An aspartate on a strand of human Sushi domain-containing protein 2 (SUSD2) lay at the centre of the target site, within reach of all three complementarity-determining regions (CDRs) of a nanobody binder.

Target sequence: RLASAFGDPHFVTFDGTNFTFNGRGEYVLLEAALTDLRVQARAQPGTMSNGTETRGTGLTAVAVQEGNSDVVEVRLANRTGGLEVLLNQEVLSFTEQSWMDLKGMFLSVAAGDRVSIMLASGAGLEVSVQGPFLSVSVLLPEKFLTHTHGLLGTLNNDPTDDFTLHSGRVLPPGTSPQELFLFGANWTVHNASSL

Starting nanobody: EVQLVESGGGLVQPGGSLRLSCAASGFTFSSYAMSWVRQAPGKGLEWIGRIYSGGSTSYNPSLKSLVTISRDNSKNTLYLQMNSLRAEDTATYYCAKGRWTFTSGTFEYTFDYWGQGTTVTVSS

The predicted pose of the binder on its target:
Amino acid sequence: RLASAFGDPHFVTFDGTNFTFNGRGEYVLLEAALTDLRVQARAQPGTMSNGTETRGTGLTAVAVQEGNSDVVEVRLANRTGGLEVLLNQEVLSFTEQSWMDLKGMFLSVAAGDRVSIMLASGAGLEVSVQGPFLSVSVLLPEKFLTHTHGLLGTLNNDPTDDFTLHSGRVLPPGTSPQELFLFGANWTVHNASSL
Amino acid sequence: EVQLVESGGGLVQPGGSLRLSCAASGFTFSSYAMSWVRQAPGKGLEWIGRIYSGGSTSYNPSLKSLVTISRDNSKNTLYLQMNSLRAEDTATYYCAKGRWTFTSGTFEYTFDYWGQGTTVTVSS
């Protein structure tokens, strides 16, 4: 099952729900207790080529950890374009290789602008550059069915509960724009939970 | 062709320390996780630990306090530091190369190449 986040930022949940949440800060894209999988993203204004900020926000970084795996962050590279990869908060160099066996994951880099991560659970992430922002895709194997939370929704073949809050409360179908903003803001990452 | 050559074994007194080396060639060493495994005389294989490409490690819990695995990617060399050695640490020590593989819908870590081993004897 595939979910994605791209643009300003636009989200497509695992069950196919589309929404836009123009937040600024760090957000939970996905949590799955089954494997202790956590995917977080940073949304902020982009920087145009002339150094000024964009008017809306989009994703500029994404981080992932599963269980006690290494922690990988992929972010927009300053000044050079493309992507920068951090491993346990230290910048990686790919001068000798385009892939690495990490603790709990396999990491590969293509053309300096696409990063792929395969986790031990079989979950996958792909991160690429899209204009001033990141495009993020998350692929989950079927064993995650009924086990996901966050901005990318619940994976249960029922899009009516994709707007599930931390409390477990479900915002109904036809939710107003104001309530969609509350859903997005509800999944804010606090400093103690930040990857 | 992949080659793994262990060295640094020998006789050591109880309580002593020893550092083993594994020289690697024939593959991009810096990309792969590397492991140490040992076999005491008459016993099965016992996994010691693994070091990943980024330097993170996983250890056999029963040995974690006794060993430290490190690597030098510029020299294509894997190391095993052993301290406070006891007679039960007498064994042949092997380095092994592994990789993550996707087999039958599961993502598994497997060993594909082994060295010939170096022998450590802990005796008075």

All structures were generated by a model, and the effects on binding were predicted from them rather than measured. Residues were numbered sequentially along each chain, not by an antibody scheme.

In the starting complex, binder S31 (CDR1) and S53 (CDR2) made backbone-to-backbone hydrogen bonds with that aspartate, target D101. Binder S31 and Y32 rested against target W99, while binder Y52 lay along target D101, L102 and K103. In CDR3, W100 met the same stretch, and F107 covered a hydrophobic patch formed by target F106, M118, L119 and A120.

The first mutant, Y to W at position 32 with F to L at position 107, was predicted to impair binding. Binder W32 still lay against target W99, but the smaller L107 kept only target M118 and A120 from the patch. Binder Y52 also lost contact with target D101, and binder W100 with target A120. Looser packing may have been responsible, although neither change was isolated. The starting design was retained.

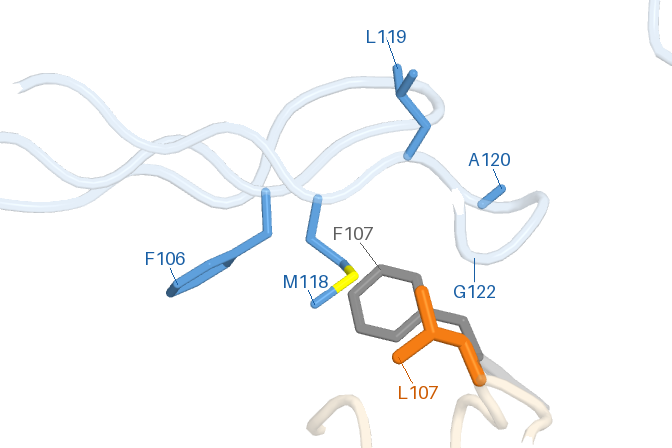
F to L at position 107, with the old side chain in gray, the new one in orange, and target F106, M118, L119, A120 and G122 in blue. Each close-up shows one of several predicted models, with close polar atoms joined by dashes; the description keeps to bonds found in a majority of the models.

Pairing R to V at position 50 with F to L at position 107 was predicted to be neutral. Position 50, in CDR2, had no stable target contact with either side chain. Here L107 exchanged target F106 for M105, kept the rest of the patch and formed a backbone-to-backbone hydrogen bond with target A120, which binder W100 no longer touched. These gains and losses may have cancelled, and neither change was kept.

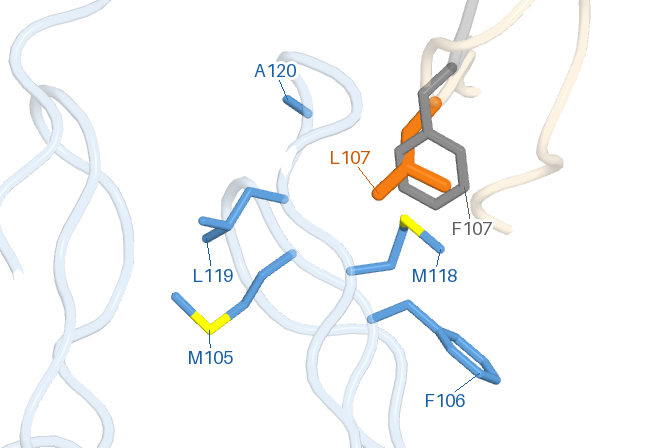
F to L at position 107, beside target M105, F106, M118, L119 and A120.

Two CDR3 changes, T to Y at position 106 and F to L at position 107, were together predicted to improve binding. Binder Y106 grazed target A120, S121, G122 and K143, where threonine had made no lasting contact. L107 repeated its packing and backbone bond from the preceding mutant. The tyrosine may have helped to seat the loop, but such faint contacts did not clearly explain the gain. This mutant became the best design so far.

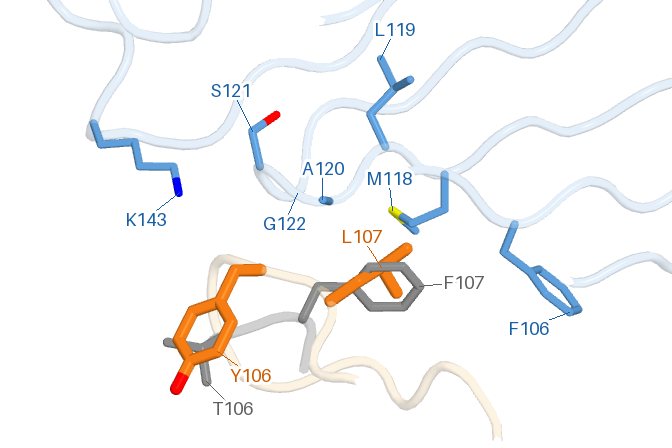
T to Y at position 106 and F to L at position 107, with target F106, M118 to G122, and K143.

Changing W to Y at position 100 and Y to D at position 106 was predicted to leave binding about the same. Binder Y100 kept the tryptophan's contact with target D101 and its hydrogen bond to the L102 backbone. Its other bond moved from target M105 to G104, and its packing from G104 to M105 and F106. Binder D106 formed a salt bridge with target K143. The rearrangement brought no evident net advantage and was not carried forward.

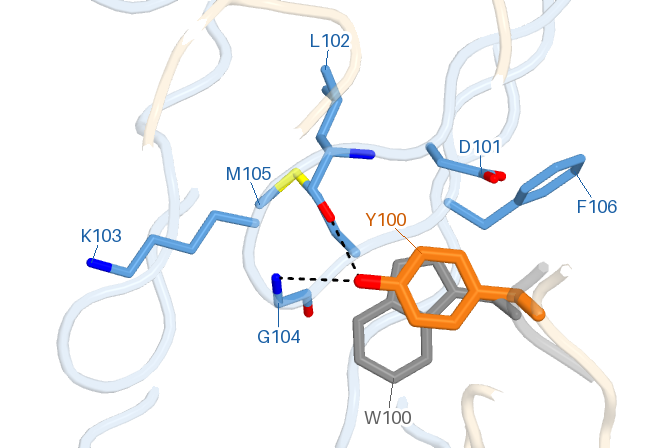
W to Y at position 100, alongside target D101 to F106.

The mutant with S to K at position 31 and R to H at position 99 was predicted to weaken binding. Binder position 99, in CDR3, only brushed target D101 before and after. K31 preserved the backbone pairing with target D101 but lacked the serine's hydrogen bond to the backbone of target W99. Binder S30 and Y32 also lost their contacts with target Q97 and W99, respectively. This suggested that a long side chain in place of a small hydroxyl group had unsettled CDR1, though the changes were not separated. Both were dropped.

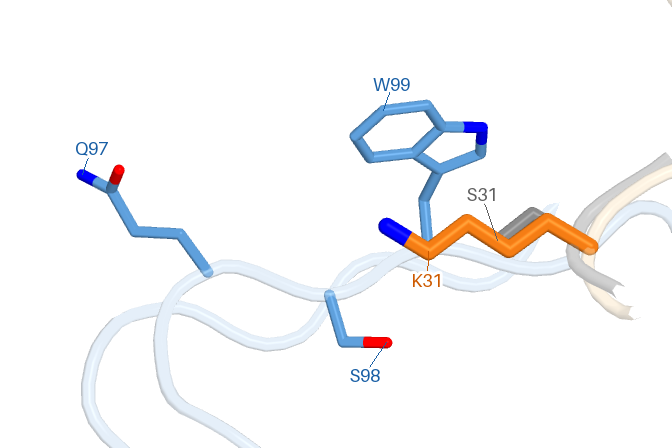
S to K at position 31, near target Q97, S98 and W99.

A combination of T to K at position 28, S to R at position 30 and Y to D at position 106 was predicted to boost binding. In CDR1, R30 replaced the serine's hydrogen bond to target Q97 with packing against that residue and a salt bridge to target E96. K28 came into marginal contact with E96, whereas threonine had no steady partner. Binder D106 again paired with target K143. Positive charge near the acidic target loop plausibly helped, but no single change could be credited. All three entered the best design so far.

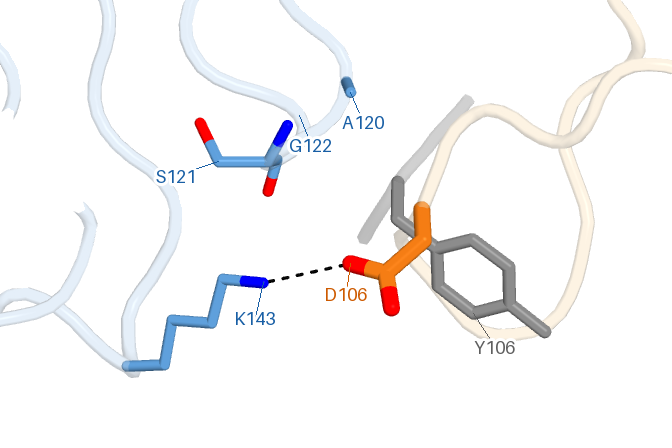
Y to D at position 106, with target A120, S121, G122 and K143.

Next, D to T at position 106 with Y to F at position 109 was predicted to be neutral. Binder T106 gave up the salt bridge to target K143 and rested on target S121. Position 109, also in CDR3, skimmed target D101 with or without its hydroxyl. New hydrogen bonds from binder K28, S56 and T57 may have offset the lost bridge and the reduced packing of binder W100. The mutant was set aside.

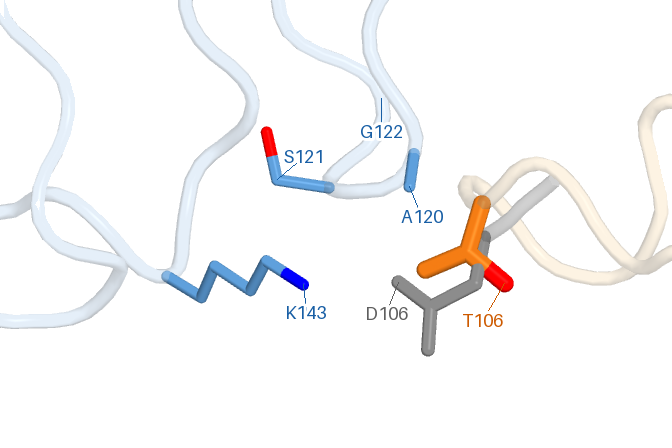
D to T at position 106, near target A120, S121, G122 and K143.

The single change S to L at position 31 was predicted to diminish binding sharply. Like lysine, leucine kept the packing against target W99 and the backbone pairing with target D101, but lost the hydrogen bond to the W99 backbone. Binder Y32 again parted from W99, and binder R30 from target Q97. Hydrogen bonds gained in CDR2 did not compensate. The serine's small size and hydroxyl probably both suited this close approach to the strand, and it was retained.

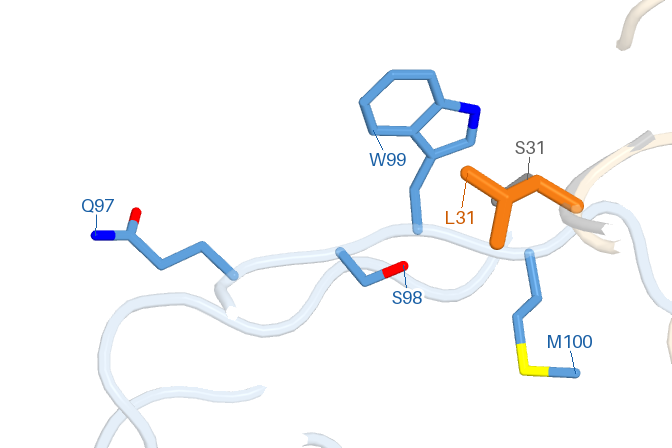
S to L at position 31, beside target Q97, S98, W99 and M100.

On its own, D to T at position 106 was predicted to strengthen binding slightly. The salt bridge to target K143 gave way to glancing contacts with target A120, S121, G122 and K143, and binder W100 lost its packing against target M105 and F106. The contacts did not account for the gain, although an exposed salt bridge often barely repays the cost of stripping water from its charges. With the original threonine restored, this became the best design so far.

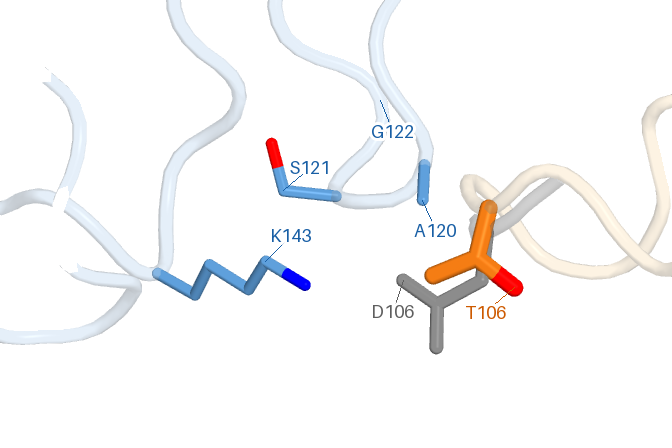
D to T at position 106, shown with target A120, S121, G122 and K143.

Together, K to T at position 28, S to D at position 58 and E to K at position 108 were predicted to have little effect on binding. Binder T28 stayed at the fringe of target E96 and Q97, and position 108 in CDR3 had no stable contact with either charge. In CDR2, D58 turned a light touch on target K103 into a salt bridge. Once more an added charge pair came without a net benefit, and the changes were not adopted.

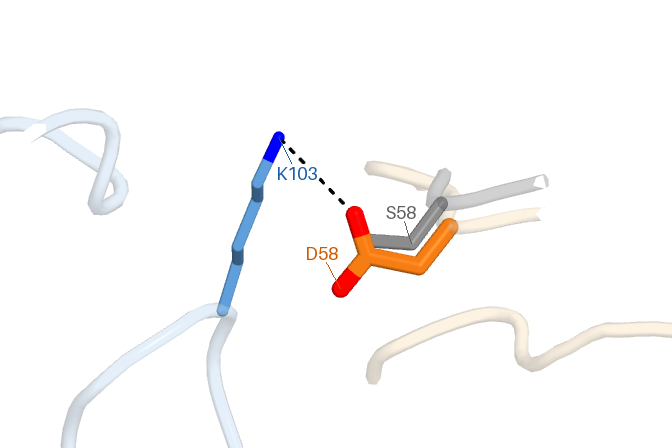
S to D at position 58, with target K103.

Changing T to V at position 103 was predicted to be neutral. Neither of these similarly shaped side chains engaged the target from this CDR3 position. Binder K28 gained a hydrogen bond to the backbone of target E96, and binder F102 reached target G122, without apparent effect. Threonine was kept.

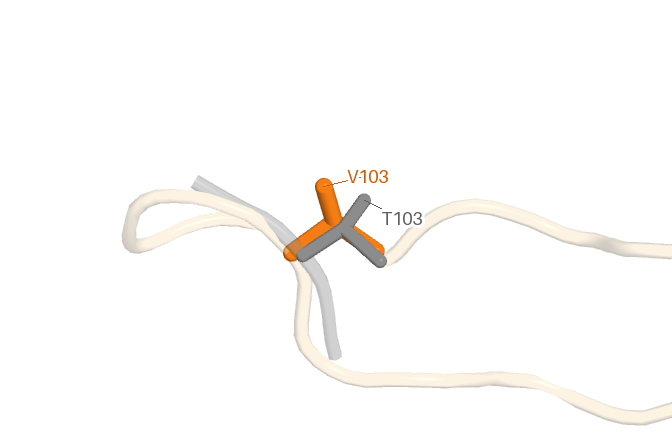
T to V at position 103, with no target residue close enough to be drawn.

For S to T at position 35, binding was predicted to be essentially unchanged. This CDR1 position made no persistent target contact before or after, so the extra methyl group presumably had nothing to add. The change was not retained.

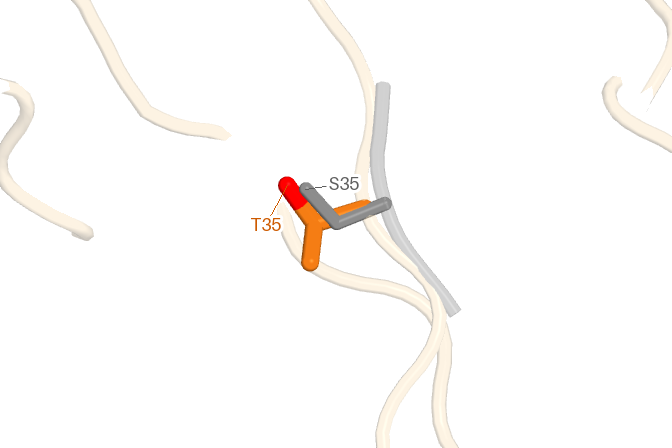
S to T at position 35, with no target residue near enough to be shown.

The mutant carrying F to W at position 102 and T to V at position 103 was also predicted to be neutral. The larger ring of binder W102 kept target M118 and extended to G122, while V103 stayed out of contact. Binder R30 traded its salt bridge with target E96 for a hydrogen bond to Q97, and binder L107 lost target M105. These shifts appeared to balance, and the best design so far stood.

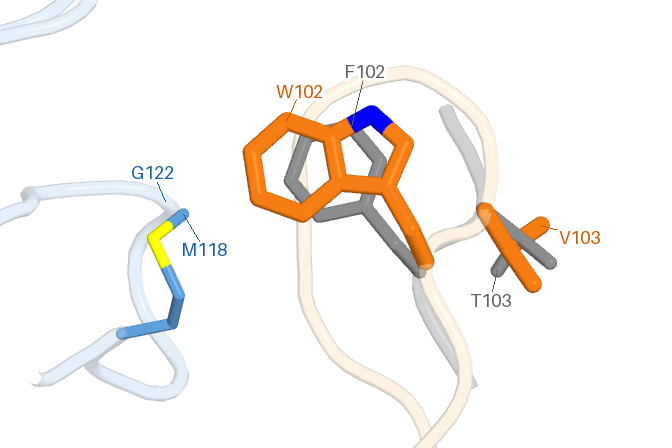
F to W at position 102 and T to V at position 103, with target M118 and G122.

In CDR2, S to T at position 53 with G to S at position 54 was predicted to be strongly deleterious. Binder T53 kept the backbone pairing with target D101 and added a hydrogen bond there, but lost the serine's packing against target M100. Where glycine had only skirted target L87, M100 and L102, S54 lay against L87 and hydrogen-bonded to target D70. The added bonds did not explain the outcome. Crowding beside the strand, or loss of a backbone shape accessible to glycine, may have outweighed them. Both changes were rejected.

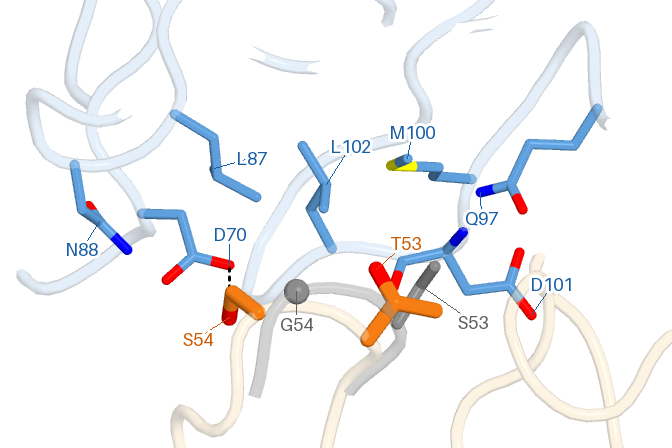
S to T at position 53 and G to S at position 54, among target residues including D70, L87, M100, D101 and L102.

The best design overall differed from the start by T to K at position 28, S to R at position 30 and F to L at position 107. It was predicted to bind far better than the starting nanobody, and its interface was modelled with confidence.

Final nanobody: EVQLVESGGGLVQPGGSLRLSCAASGFKFRSYAMSWVRQAPGKGLEWIGRIYSGGSTSYNPSLKSLVTISRDNSKNTLYLQMNSLRAEDTATYYCAKGRWTFTSGTLEYTFDYWGQGTTVTVSS

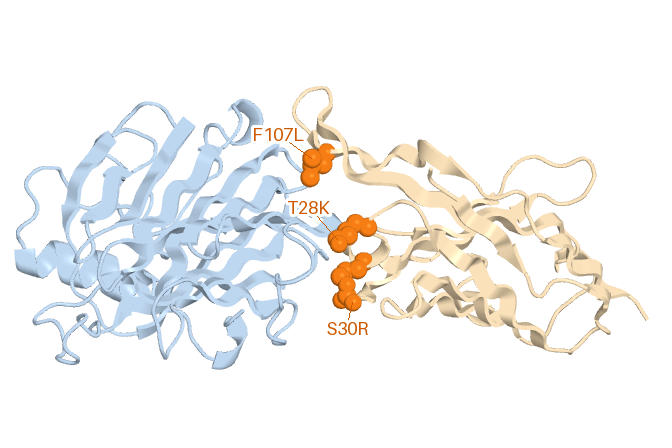
The final complex, with the target in pale blue, the binder in pale orange and the side chains that differ from the start as orange spheres.

Overall, the predictions favored a binder that paired its backbone with target D101 through small residues: serine at position 31, also bonded to the target W99 backbone, and serine at 53 followed by glycine at 54. Aromatic binder residues Y32, Y52 and W100 surrounded this core. The patch around target M118 and A120 suited a hydrophobic side chain at binder position 107, where leucine fared best when its backbone also bonded to A120, though it was never tested alone. Positive charge facing target E96 appeared useful, more plausibly from R30 than from K28, although the salt bridge itself did not seem essential. The predictions showed no clear reward for salt bridges to target K103 or K143, or for conservative changes away from the interface. Above all, they argued against added bulk at binder position 31 or at the 53–54 pair.